Student: Which surface of this DUF3224 domain-containing protein from Pseudomonadota does the nanobody cover?

Target: MKYNIQVGSHAAQVDIAMDGKGGFTGVISHTEFGDGQITEGKQDGENLTGSVVLDGHTADFKATISGASISGRVSLNWLMGQDFTGLQAA

Starting nanobody: QVQLVESGGGLVQAEGSLRLSCLVSGDFFNGFSLGWYRQAPGKQREFVARIRLVSPPEYADSVRGRFTISKDNSKKTLYLQMGSLQPEDTAVYYCRLTVFNDYWGQGTQVTVSS

Backbone model:
């Protein structure tokens, strides 16, 4: 599943692959920041949680899928985070 | 909040050198990207150089070999060492920090005379 995500001022592409056991993995692509990896992805119905590793940074996220839309929040720590939204790509 | 303050601009003769500084106030000096952009009159703002946490620094082709980006984490300061300056390097130079949003300084003027 591919999504186009807006996080603050930046757009990124996310490609996630469900493992069929309530987990998932993924790749995040950004033209400036390069590629990142989704780790520890867990799905509970429409709710996704996991972590992103990108250029030595680690962030946690929570998301909700609704139809073709995705929304959620990514956090570097308890003080620094950003809401995001996205649409499924063709 | 985050503030970026550039300094070190000025008037310099062609083939000369300048060092720009960008002091970052706030808790996030080590964002996803920290860099320099420039805007000449009548042109769009263009990328000059950036530094990231793990990946090596990147440069625009027009400045590669002449400019060097660096940072000092203890001073929360980003630098741009500019050498072999030419009149086409004349621009306002902006410091940029990216976490999730972009933060920009007010810019510092660099004017290279022939």
């Amino acid at each position: 599943m591919k999504y186009n995500i807006q996080v603050g001022s930046h757009a990124a592409q996310v490609d996630i692959a469900m493992d069929g056991k309530g987990g998932f993995t993924g790749v995040i692509s950004h033209t400036e920041f390069g590629d990142g990896q989704i780790t520890e992805g867990k799905q509970d119905g429409e709710n996704l949680t996991g972590s992103v590793v990108l250029d030595g940074h680690t962030a946690d996220f929570k998301a909700t899928i609704s139809g073709a839309s995705i929304s959620g929040r990514v956090s570097l720590n308890w003080l620094m985070g950003q809401d995001f939204t996205g649409l499924q790509a063709a | 909040q985050v503030q970026l303050v550039e300094s070190g601009g000025g008037l310099v003769q062609a083939e000369g050198s300048l060092r720009l500084s960008c002091l970052v106030s706030g808790d996030f000096f080590n964002g996803f990207s920290l860099g320099w952009y420039r805007q000449a009159p009548g042109k769009q703002r263009e990328f000059v150089a950036r530094i990231r946490l793990v990946s090596p620094p990147e440069y625009a082709d027009s400045v590669r070999g002449r400019f060097t980006i660096s940072k000092d984490n203890s001073k929360k300061t980003l630098y741009l060492q500019m050498g072999s300056l030419q009149p086409e390097d004349t621009a306002v130079y902006y410091c940029r920090l990216t976490v999730f949003n972009d933060y920009w300084g007010q810019g510092t003027q660099v004017t290279v005379s022939s």

Tutor: It covers strands bearing V7, H10, F33, H57, V74, L76, M80 and Q82, and loops bearing S9, E32 and D55. Both chains are numbered sequentially. All structures and binding effects here are computed, not measured.

Student: The first trial makes F28Y, S55G and R96K in the binder. F28 touches target M80, S55 hydrogen-bonds to target D55, and R96 forms a salt bridge with target E32. What happens?

Tutor: Predicted affinity is far lower, with no reliable pose. Glycine lacks serine's hydroxyl and lysine has less reach than arginine, but the blame cannot be divided. The starting design remains the template, our running best.

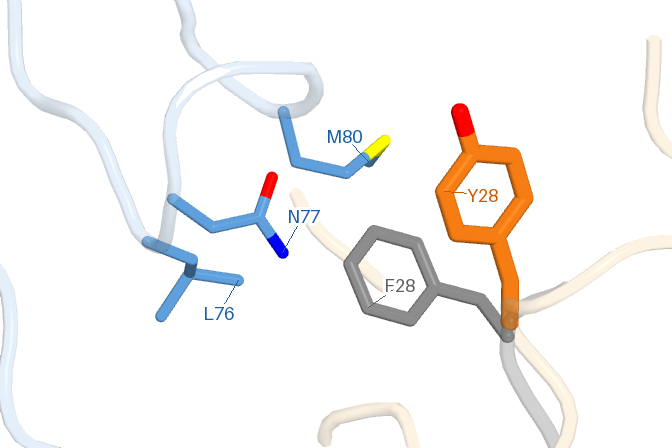
F28Y near target L76, N77 and M80, with old side chains gray, new ones orange and target residues blue. These views use one predicted model apiece and draw its polar contacts as dashes; the description keeps to bonds found in a majority of the models.

Student: And N30A, G31P and F100N? N30 grazes target H57, G31's backbone bonds to it, and F100 nestles among target V7, V74, L76, M80, G81 and Q82.

Tutor: The variant underperforms badly in silico, its placement uncertain. Asparagine probably suits that greasy patch poorly, and proline constrains the backbone.

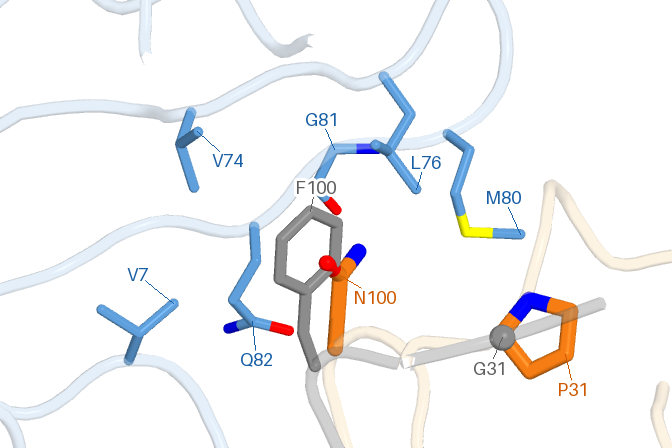
F100N and G31P, overlaid on the template's pose, with target V7, V74, L76 and M80.

Student: What about F100Y with N101L? F100 occupies that patch, and N101 hydrogen-bonds to target S9 and Q82.

Tutor: Predicted affinity is much lower, and no convincing complex emerges. Leucine's side chain cannot hydrogen-bond, while tyrosine may bury a hydroxyl.

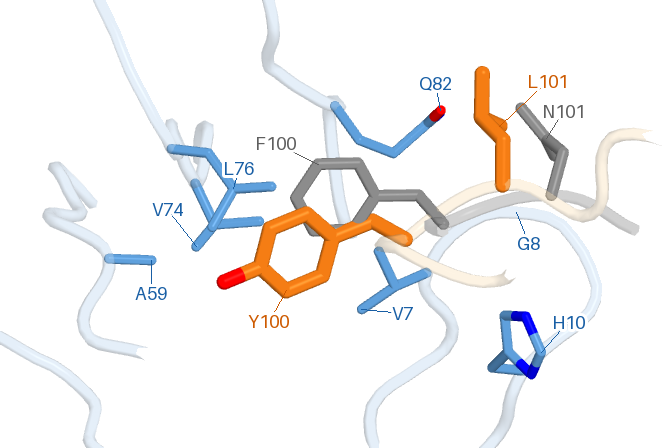
F100Y and N101L near target V7, H10, V74 and Q82.

Student: Next are F32L and R52M. Binder F32 touches target F33, H57 and L76; R52 bonds to target E32's backbone.

Tutor: This pair outperforms the template in silico and replaces it. L32 meets target F33 and L54, and M52 lies against target F33 and D55. Flexible nonpolar chains may fit better around that ring, though neither mutation earns separate credit here.

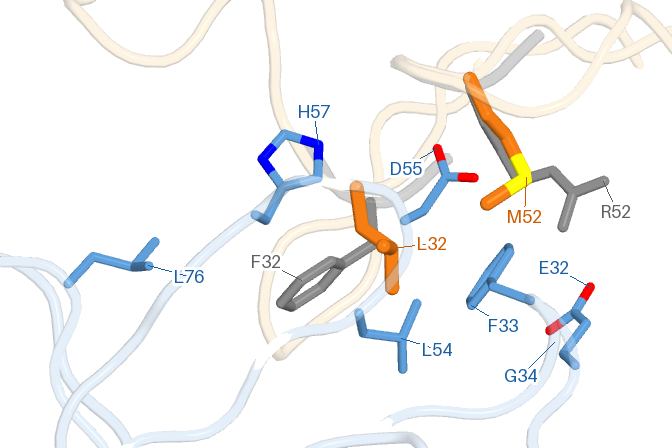
F32L and R52M around target E32, F33, L54 and D55.

Student: L53R and D102T? L53 rests on target G56 and H57, its backbone bonding to target D55; D102 hydrogen-bonds to target H10.

Tutor: Predicted affinity falls steeply, leaving no trustworthy pose. Threonine may miss the histidine, or arginine may fit badly.

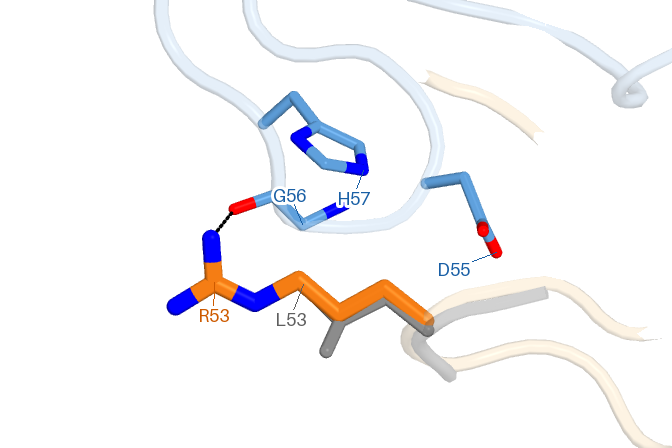
L53R beside target D55, G56 and H57.

Student: How about L32Y and V54Y? L32 touches target F33 and L54, while V54 leans on target D55 and bonds to it through the backbone.

Tutor: In silico they underperform severely, without settled docking. The added rings may crowd the interface.

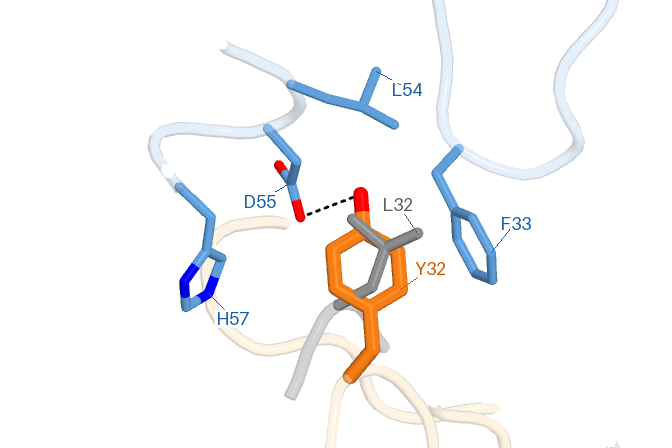
L32Y near target F33, L54, D55 and H57.

Student: Then S55Y, T98V and F100V? S55 bonds to target D55, T98 touches target H10 and F33, and F100 covers the hydrophobic patch.

Tutor: Predicted affinity is far lower, and the pose is doubtful. Valine may underfill the patch, and tyrosine cannot reproduce serine's short reach.

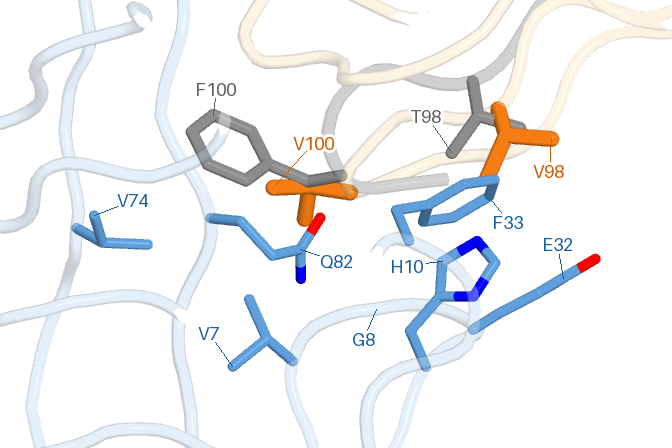
F100V and T98V, overlaid on the template's pose, with target V7, H10, F33 and V74.

Student: G31R with F100L changes the glycine bonded to target H57 and the ring in the patch. The result?

Tutor: It underperforms heavily in silico, with no dependable geometry. Leucine stays hydrophobic, so perhaps ring shape matters, or arginine is too bulky.

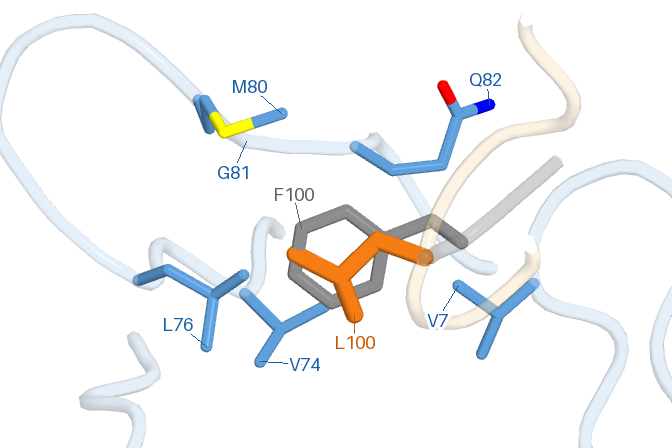
F100L among target V7, V74, L76 and M80.

Student: What of G31Q, F100Y and N101E, whose predecessors meet target H57, the patch, and target S9 and Q82, respectively?

Tutor: Much lower predicted affinity comes with an unresolved pose. Glutamate is longer than asparagine and lacks its donor group, though any of these mutations could be responsible.

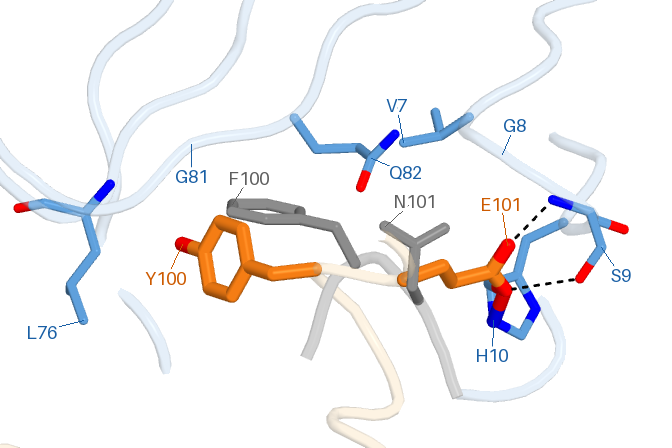
F100Y and N101E near target V7, S9, L76 and Q82.

Student: F28V and N101P? F28 contacts target M80, and N101 bonds to target S9 and Q82.

Tutor: The design greatly underperforms in silico and finds no credible placement. Proline removes the amide and may distort CDR3.

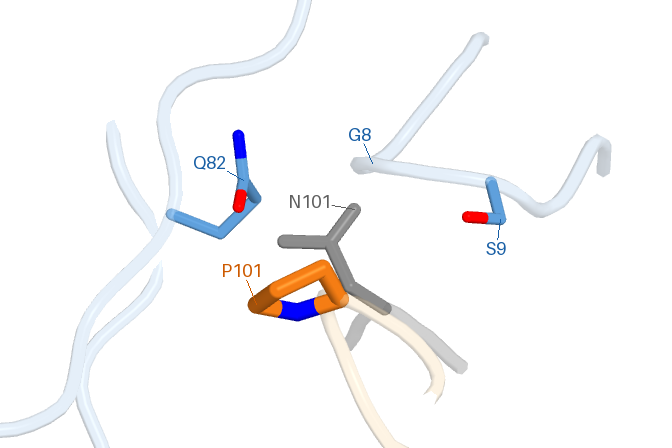
N101P, overlaid on the template's pose, with target G8, S9 and Q82.

Student: Now L32F and S33R, where both old residues touch target F33?

Tutor: Predicted affinity drops sharply, and the arrangement is unclear. The starting design accommodates phenylalanine at 32, so arginine's bulk is the likelier problem.

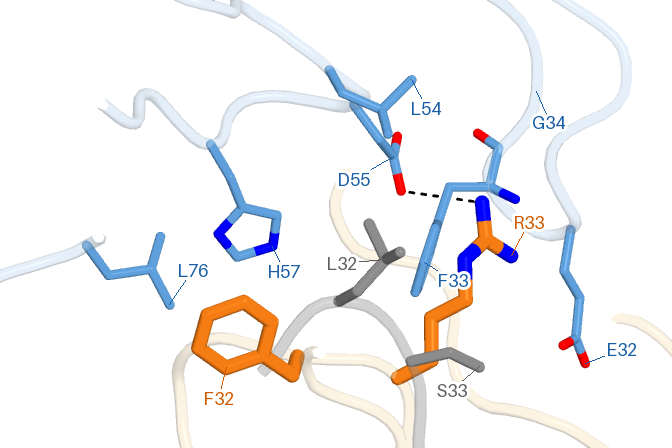
L32F and S33R around target E32, F33 and H57.

Student: And N101G alone, removing the side chain that bonds to target S9 and Q82?

Tutor: That suffices for far lower predicted affinity, with no reliable pose. Since leucine, glutamate and proline also appear in poor variants, this short amide probably helps anchor CDR3.

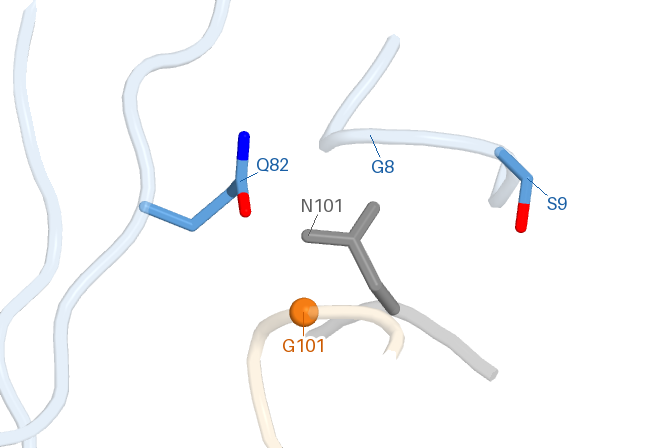
N101G beside target G8, S9 and Q82.

Student: What does F28L do to the residue resting on target M80?

Tutor: Predicted affinity is essentially unchanged, and the template stays. Leucine still touches M80, suggesting that the ring is dispensable.

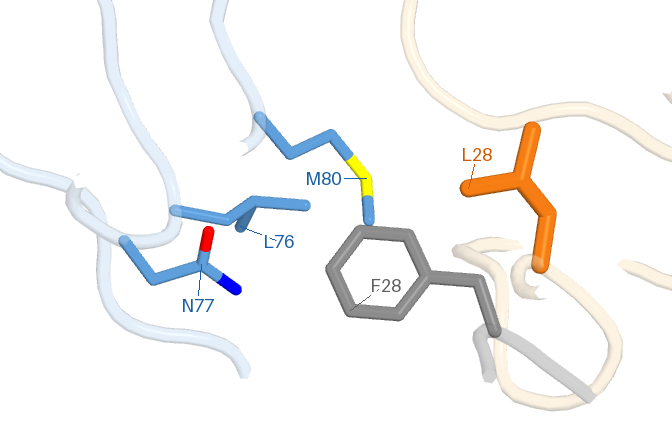
F28L near target L76, N77 and M80.

Student: Next come L53K, E58V and T98V. L53 lies along target G56 and H57, E58 has no lasting target contact, and T98 meets target H10 and F33.

Tutor: Together they outperform the template in silico and are carried forward. K53 keeps leucine's contacts and adds a hydrogen bond to target G56's backbone. V98 meets the same rings as threonine, and V58 stays uninvolved. N101 loses one bond to target S9 but keeps that to its backbone. Lysine's new bond or valine's greasier surface at 98 may help, but neither is isolated.

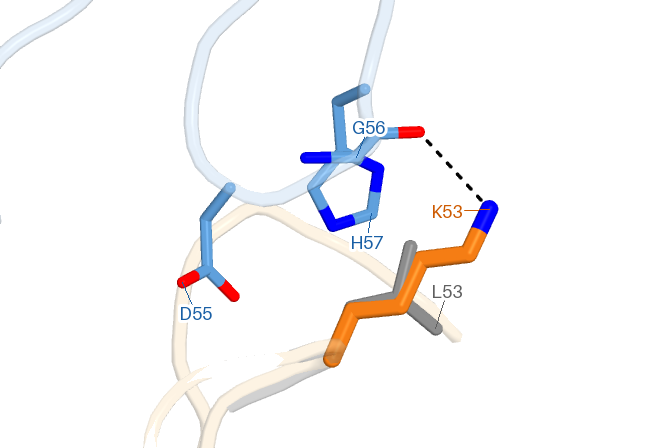
L53K beside target D55, G56 and H57.

Student: F28Y, F100E and D102I? The old residues meet target M80, the patch and target H10, respectively.

Tutor: Predicted affinity is much lower, with no believable complex. Burying glutamate among hydrophobic residues is probably costly, and isoleucine cannot replace aspartate's hydrogen bond.

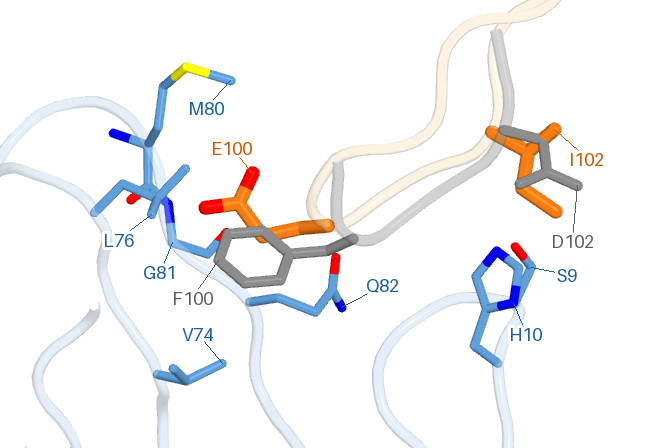
F100E and D102I, overlaid on the template's pose, with target S9, H10, V74 and L76.

Student: What about M52R, restoring arginine where methionine touches target F33 and D55?

Tutor: It underperforms in silico. Arginine only brushes target E32, F33, G34 and D55, although binder L32 gains contact with target H57. Methionine's closer nonpolar fit seems more useful than a positive charge, even beside acidic residues.

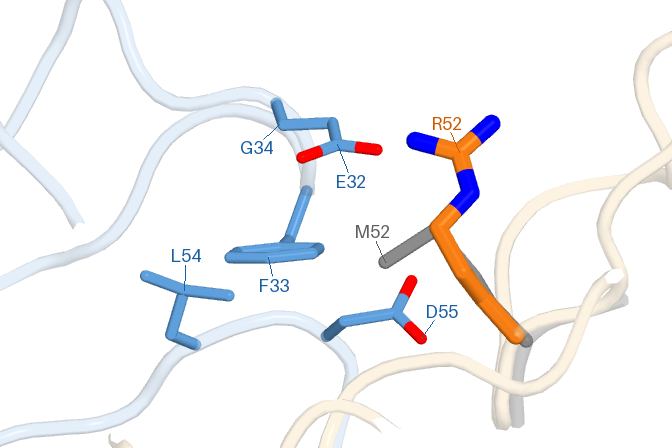
M52R near target E32, F33 and D55.

Student: And G31A, at the glycine whose backbone bonds to target H57?

Tutor: Predicted affinity is higher, so this becomes the template. The backbone bond persists. Binder D27 now meets target M80 while F28 leaves it, N30 reaches target L76, and R50 settles against target E32. Alanine makes no new contact itself; it may steady CDR1 without the bulk of arginine or glutamine, or proline's constraints.

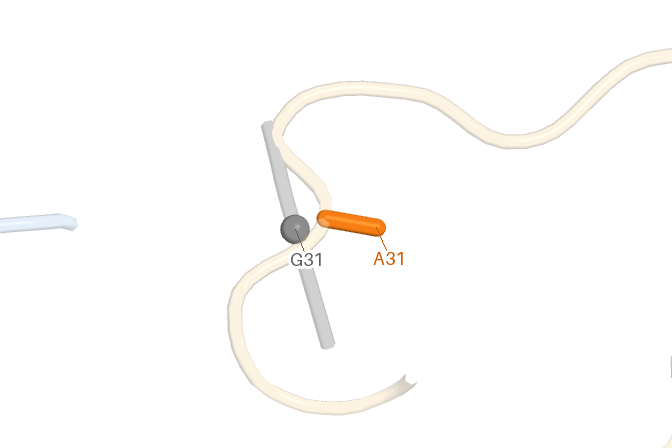
G31A, with no target residue close enough to be drawn.

Student: Which design is best overall?

Tutor: The one carrying G31A, F32L, R52M, L53K, E58V and T98V. It far outperforms the start in silico, with a confidently modelled interface.

Final nanobody: QVQLVESGGGLVQAEGSLRLSCLVSGDFFNALSLGWYRQAPGKQREFVARIMKVSPPVYADSVRGRFTISKDNSKKTLYLQMGSLQPEDTAVYYCRLVVFNDYWGQGTQVTVSS

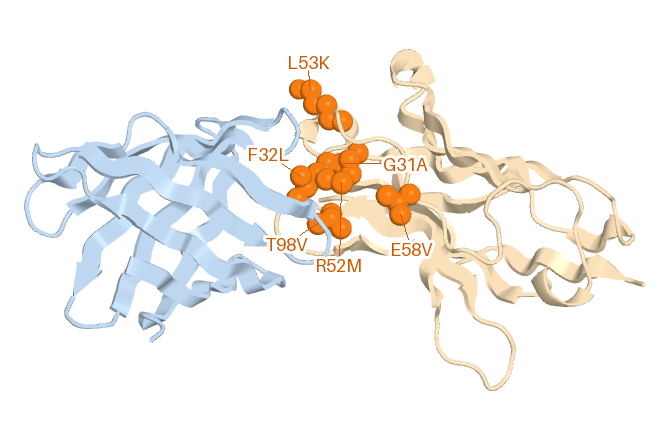
The final complex, with the target pale blue, the binder pale orange and mutated side chains as orange spheres.

Student: So what does this target want from a binder?

Tutor: The predictions favor asparagine at 101 for target S9 and Q82, methionine over arginine at 52 for target F33, and alanine over glycine at 31. Phenylalanine at 100 appears to suit the patch around target V7, V74 and L76, although it is never changed alone.

With less direct evidence, they favor nonpolar L32 and V98 around target F33, K53 reaching target G56, and retaining S55, R96 and D102 as polar partners for target D55, E32 and H10. Position 28 tolerates leucine. They argue against removing the amide at 101 and, more tentatively, against polar or smaller residues at 100 and bulky ones at 31 or 33.